Interviewer: The target is a bacterial HTH arsR-type domain-containing protein, with the sequence MQDLKTVIKILKAISDEGRLRIISLLISKKDLCVCEIRDLIGLSQSTISSHLKKLENSGLVNFNKDGKWINYNLDPNLDPGTKKLLKNIISIIKDDPRIRDDLARLVNVNREDICNRQ

The starting nanobody, numbered sequentially along its chain, is QVQLVESGGGLVQAGGSLRLSCAASGFTDDLGRFHWYRQAPGKEREWVAAILWPGGFTHYADSVKGRFTISRDNAKNTVYLQMNSLKPEDTAVYYCNVQGFDVEDGWQSYWGQGTQVTVSS

Modelled complex:
Amino acid sequence: MQDLKTVIKILKAISDEGRLRIISLLISKKDLCVCEIRDLIGLSQSTISSHLKKLENSGLVNFNKDGKWINYNLDPNLDPGTKKLLKNIISIIKDDPRIRDDLARLVNVNREDICNRQ
Amino acid sequence: QVQLVESGGGLVQAGGSLRLSCAASGFTDDLGRFHWYRQAPGKEREWVAAILWPGGFTHYADSVKGRFTISRDNAKNTVYLQMNSLKPEDTAVYYCNVQGFDVEDGWQSYWGQGTQVTVSS
């Protein structure tokens, strides 16, 4: 059971188009790095990093280091009610053209090609 | 408890067709994404096709593009792989895989036991 202040913090964190798009990606695929998210959404890296920081501060998103990669995910310890809220919101907007386009591109993301630019 | 059961494999002559089915039970997430993988003897498992909700986004490995079609029946919670113009190199065990974010358990990936496809020349 989450308290009122925590729920308000979560609601404020997801009240943004960019951050909802990031949530839709993280609900759909495990372990995404900043450059993958940037490539999929088409915003600047500084904007994506700022969005990820806000999502992290709200407790919705965390990251871990896996070798040379920093992997972002929905926090696995999220309250079941919060997880259900996020899934329901994404389900409501599932036919939005931007959400559909993001998810279509997600199927074919190649981390090594996108994130390892020499 | 999620279970995936593949069926529809078998022996077929080159140039023939088969339709594989993957029945999912215990997985009710409309947001899930389904894959077909295959593994030939002595080779690594390779990705073949994917279908992402909402039910219309499909993608294929280059080796099967134009010959294979993945589809999904959400009412039956079943994914299909229609394989046409089969070649001996398509001989493999075909695996169904579903990935999704579970409310109770977080990110999950489930595999079926596989179904054998053998294409004779």

Designer: Every structure and outcome here is a computational prediction, and none comes from an assay.

Interviewer: Is W53→A/V103→F predicted to make this nanobody a better binder?

Designer: No, a far worse one. The binder's W53, in CDR2, lies against target K94, while its V103, in CDR3, nestles among target P80, K84 and K87, hydrogen-bonding to K83 through the backbone. The candidate has no reliable docked position. Lost surface at 53 or crowding at 103 could be responsible.

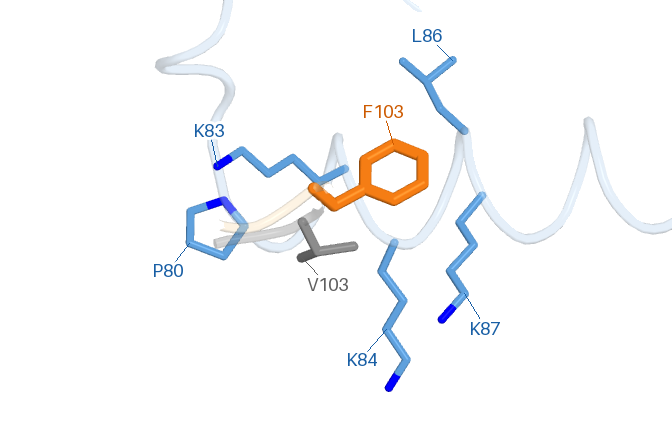
V103→F beside target P80, K83, K84 and K87, with the old side chain gray, the new one orange and target residues blue. Dashes in these pictures mark polar contacts in a single prediction; a bond that most other predictions lack is treated as absent in the text.

Interviewer: Would G106→N be a gain or a loss for binding?

Designer: A large predicted loss. This CDR3 glycine only grazes target K83, yet with asparagine the model cannot place the binder convincingly. Glycine may allow a loop shape that other residues resist.

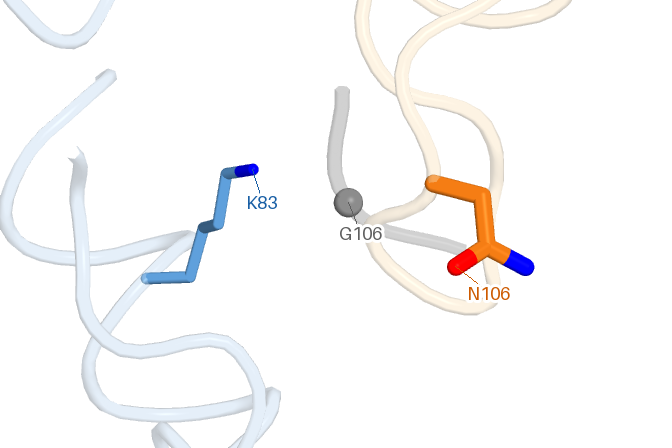
G106→N near target K83.

Interviewer: Can V103→Y be regarded as beneficial for engaging the target?

Designer: No, it is predicted to be detrimental. Valine's fit against target P80, K84 and K87 gives way to an uncertain pose. An aromatic ring is probably too bulky here, so the starting design remains the reference.

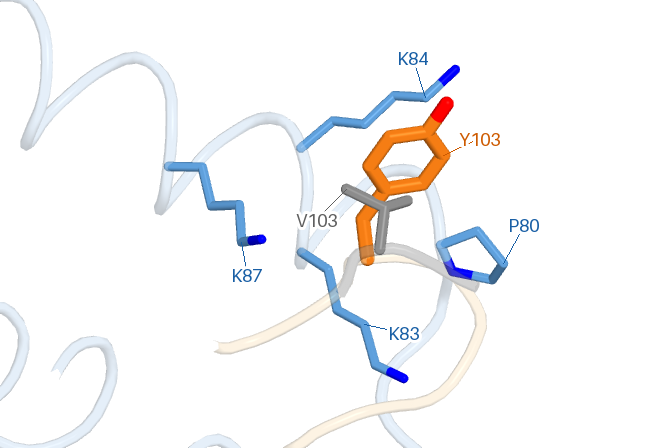
V103→Y among target P80, K83, K84 and K87.

Interviewer: So if I introduce L31→F/V103→T, does binding go down?

Designer: No, predicted binding goes up, and this becomes the reference. In CDR1, F31 keeps leucine's contacts with target K87 and I90 and also reaches I27. T103, similar in shape to valine, retains target P80, K84 and the backbone bond to K83. The binder's R33 and F57 pick up target V107, while its W53 leaves K94. The larger ring may cover a hydrophobic patch better, though neither mutation can be credited separately.

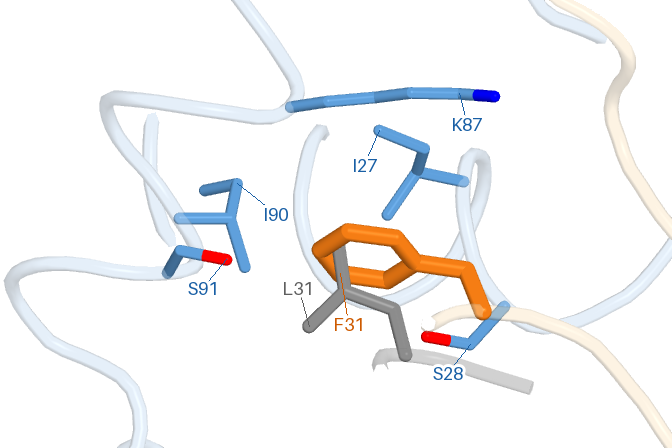
L31→F with target I27, K87, I90 and S91.

Interviewer: Is H59→Y/W107→E favourable or unfavourable?

Designer: Strongly unfavourable, by prediction. The binder's H59, in CDR2, rests on target V107 and N108, and its W107, in CDR3, spreads over target S28, K29 and K30. No dependable pose survives. Glutamate might seem suited to those lysines, but it gives up tryptophan's broad surface. Tyrosine could also be at fault.

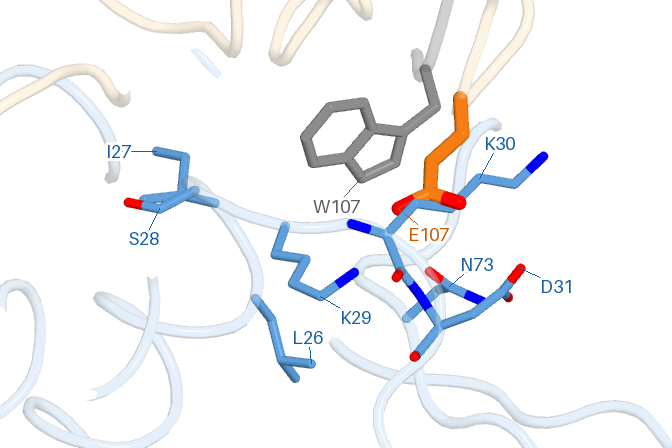
W107→E near target S28, K29 and K30, with the candidate laid onto the reference pose.

Interviewer: Which direction does affinity move with D30→G/P54→T?

Designer: Downward, in the model. CDR1 position 30 has no lasting target contact with either residue. In CDR2, proline sits against target K94 and L103, which threonine only skims. The binder's W53 gains target S28 and I90, but its R33 loses a hydrogen bond to the backbone of target V107. Looser packing or more flexible loops may explain the decline.

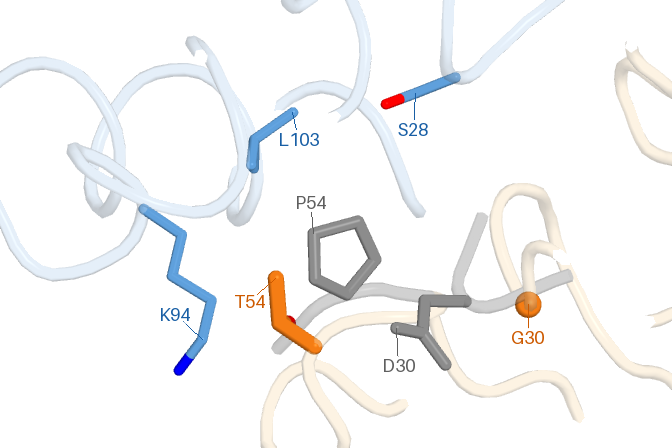
P54→T and D30→G with target S28, K94 and L103.

Interviewer: Does D29→V/F101→D make a better binder?

Designer: No, a much worse one is predicted, with no trustworthy pose. The binder's D29, in CDR1, forms a salt bridge with target K87. Its F101, in CDR3, contacts target L74 and K83 and makes a backbone hydrogen bond to K87. The pair removes a charge partner and puts a carboxylate where nonpolar packing was, and either could be costly.

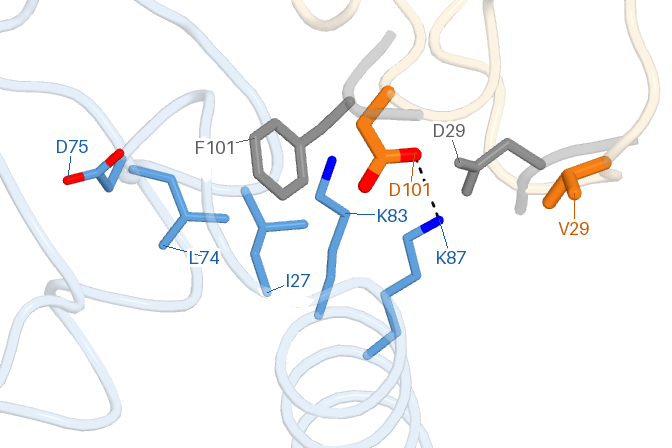
F101→D and D29→V with target I27, L74, K83 and K87.

Interviewer: Would D105→Y/G106→T be a gain or a loss?

Designer: A heavy computed loss, again without a settled pose. Both original CDR3 residues brush target K83, and G106 also skims P76. Such light contacts explain little. The result fits a need for glycine at 106, although tyrosine may contribute.

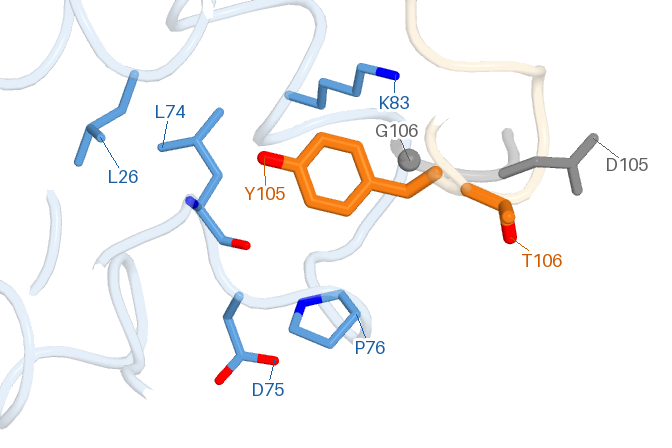
D105→Y and G106→T near target L74, P76 and K83.

Interviewer: Can D30→E be considered beneficial?

Designer: Yes, the prediction is that it helps, and it joins the reference. Aspartate has no stable partner on the target, whereas glutamate hydrogen-bonds to target S91 and forms a salt bridge with K94. The extra methylene apparently brings the same charge within reach. The binder's R33 also moves away from the like charge of target K29.

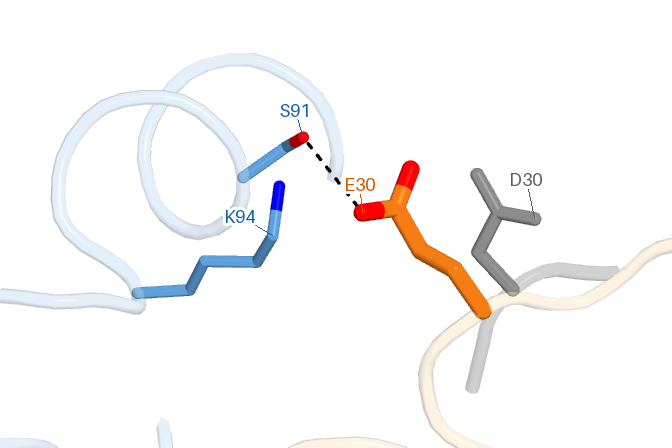
D30→E with target S91 and K94.

Interviewer: If I introduce T103→L, does binding drop?

Designer: Yes, predicted binding drops. In the current reference, threonine touches target K83, K84 and K87, with a backbone bond to K83, and leucine does the same. Nearby, the binder's E104 loses target P80, but other contacts appear, so the contacts give no clear explanation. Together with the tyrosine result, this suggests a preference for a small, beta-branched residue.

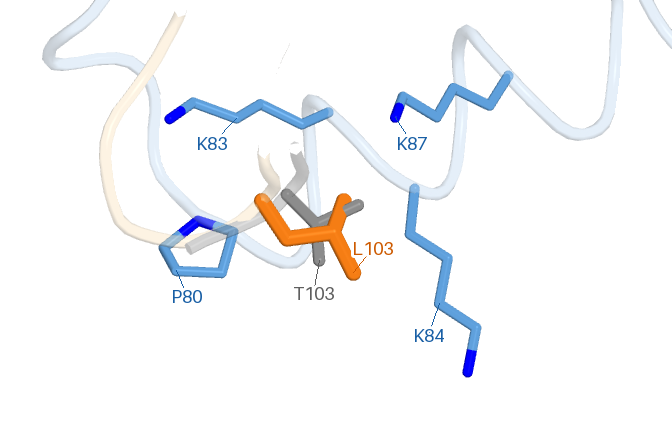
T103→L among target P80, K83, K84 and K87.

Interviewer: Tell me whether F101→L/E104→R is favourable or unfavourable.

Designer: Favourable in the prediction, so both enter the reference. L101 gives up phenylalanine's contacts with target L74 and K83, settling against K87 and keeping its backbone bond there. Further along CDR3, R104 touches target P80 more lightly than glutamate does. These contacts do not account for the gain, and either mutation could be its source.

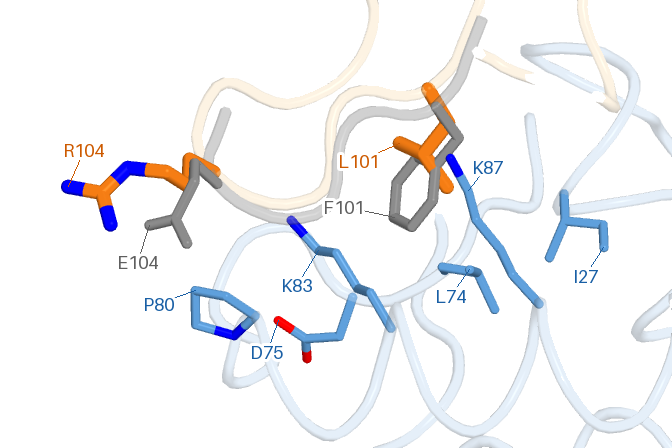
F101→L and E104→R with target L74, P80, K83 and K87.

Interviewer: Which way does affinity move with P54→V?

Designer: Upward, as computed, and valine is carried forward. By now the proline only grazes target L103, while valine packs against target K94. The salt bridge from the binder's E30 to K94, which had lapsed in the reference, returns. Valine may support the lysine's hydrocarbon stem while glutamate holds its charged tip.

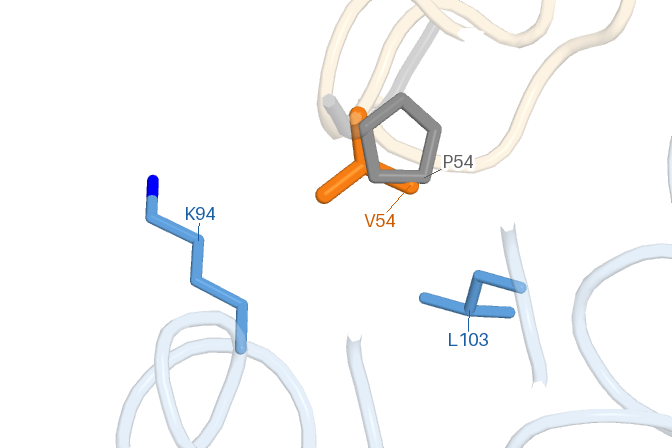
P54→V with target K94 and L103.

Interviewer: Does F57→V improve the binder?

Designer: No, it is predicted to make it far worse. This CDR2 phenylalanine spans target R100, L103, A104 and V107, and valine reaches only A104. The binder's R104 also loses target P80. Valine is hydrophobic, but seems too short to cover this helix face.

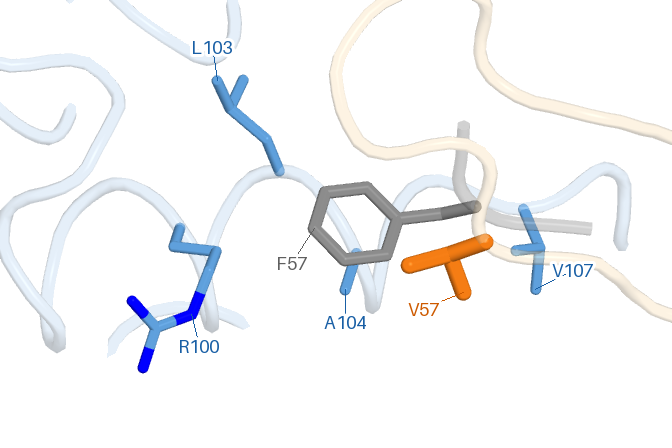
F57→V facing target R100, L103, A104 and V107.

Interviewer: Would V54→S/L101→F be a gain or a loss?

Designer: A large loss in the model. Serine gives up valine's packing on target K94. F101 keeps the backbone bond to target K87 and shifts its packing to L74, P76 and K83, while the binder's T103 and R104 come off P80. The serine result would fit a need for nonpolar bulk at 54, but the returning phenylalanine may share the blame.

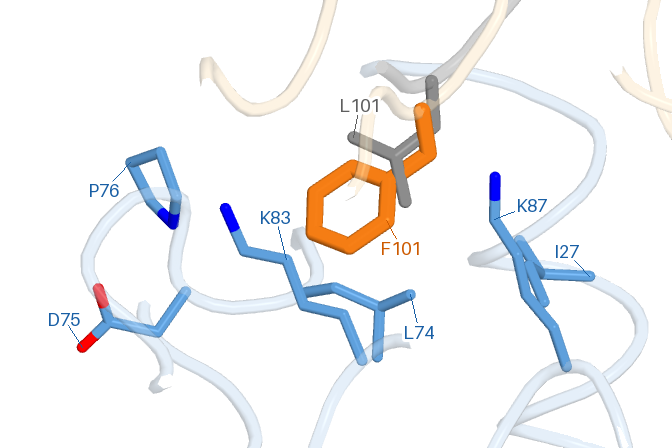
L101→F with target L74, P76, K83 and K87.

Interviewer: Can L101→T be regarded as beneficial?

Designer: No, it is expected to be very detrimental. Leucine packs against target K87. Threonine hydrogen-bonds to K87, but its packing and backbone bond move to K83, and the binder's T103 loses its packing on P80 and K83. A small polar residue seems to rearrange CDR3 at a cost that its hydrogen bonds do not repay.

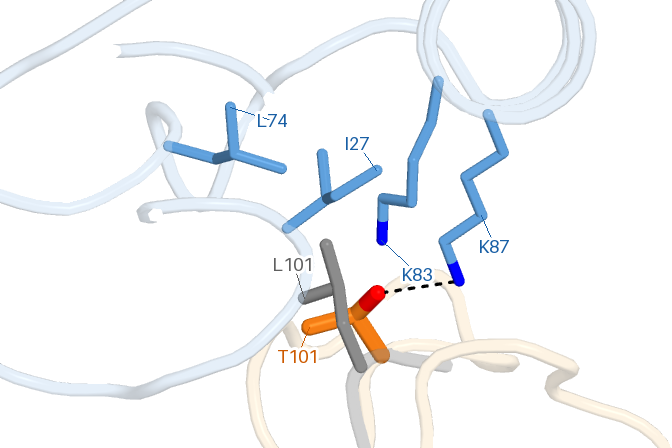
L101→T with target I27, L74, K83 and K87.

Interviewer: So with D29→Y, does binding go down?

Designer: Yes, it falls sharply in the prediction. The salt bridge to target K87 disappears, tyrosine finds no steady partner, and the binder shifts. Its E30 leaves target S91 and K94 for K83, and its F31 trades I90 for L74. Aspartate appears to hold CDR1 in register, which also fits the earlier candidate with valine there.

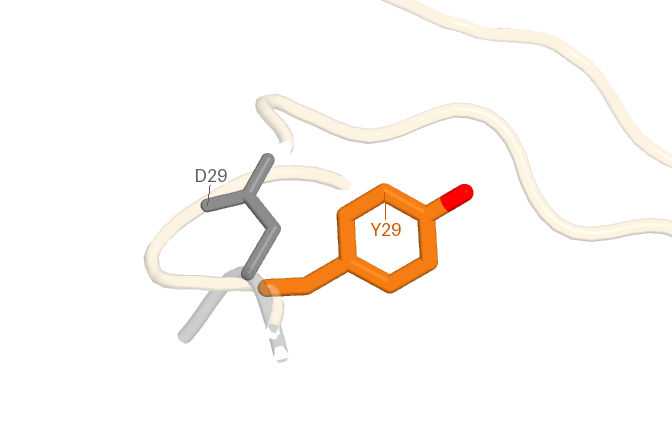
D29→Y, with the old binder laid onto the new pose and no target residue close enough to be drawn.

Interviewer: Is F57→L favourable or unfavourable?

Designer: Unfavourable, according to the model, though less so than valine. Leucine keeps target L103 and A104 but loses R100 and V107, and a hydrogen bond gained between the binder's H59 and target N108 does not compensate. The order of phenylalanine, leucine, then valine suggests that coverage matters here.

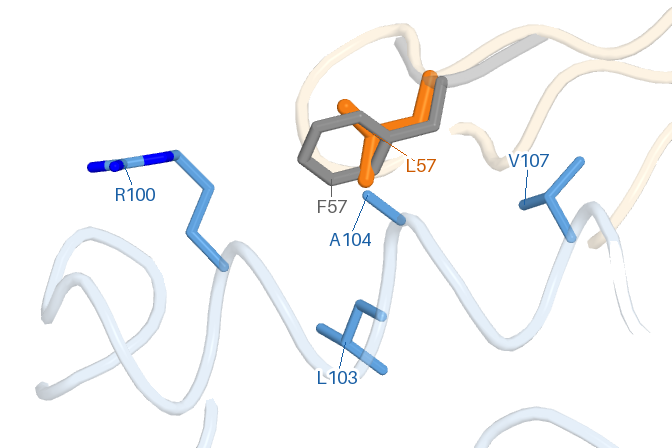
F57→L facing target R100, L103, A104 and V107.

Interviewer: Which design comes out best overall?

Designer: The reference carrying D30→E/L31→F/P54→V/F101→L/V103→T/E104→R. It has a confidently modelled interface and is predicted to bind far better than the start. Its sequence is QVQLVESGGGLVQAGGSLRLSCAASGFTDEFGRFHWYRQAPGKEREWVAAILWVGGFTHYADSVKGRFTISRDNAKNTVYLQMNSLKPEDTAVYYCNVQGLDTRDGWQSYWGQGTQVTVSS

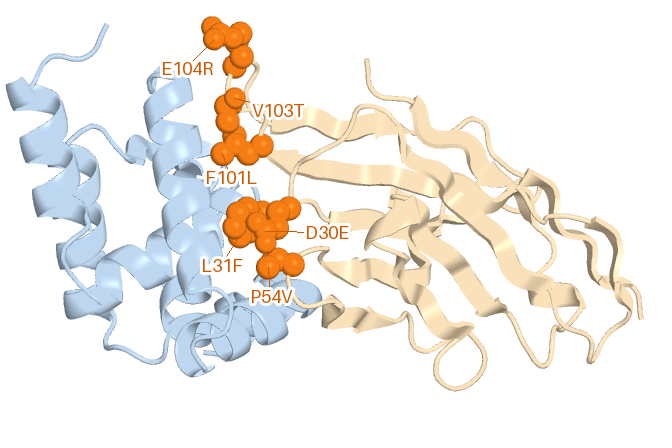
The whole final complex, with the target pale blue, the binder pale orange and side chains that differ from the start as orange spheres.

Interviewer: What does this target want from a binder?

Designer: The predictions favor acidic CDR1 residues that can reach the target's lysines: D29 for K87, and the longer E30 for K94 and S91. Beside them, the binder's F31 covers target I27, K87, I90 and S91, although its gain comes paired with another mutation.

In CDR2, they favor nonpolar valine at 54 against target K94, and a broad aromatic ring at 57 across target R100, L103, A104 and V107. The binder's H59 stays against target V107 and N108.

In CDR3, the favored arrangement has leucine at 101 and compact threonine at 103, with backbone bonds to target K87 and K83 respectively. Glycine stays at 106, and tryptophan at 107 covers target I27 through K30.

The predictions argue against removing the acid at 29, shrinking 57, making 101 small and polar, enlarging 103 or replacing G106. Polar residues at 54 and glutamate at 107 also fare poorly, though they appear only in paired mutations.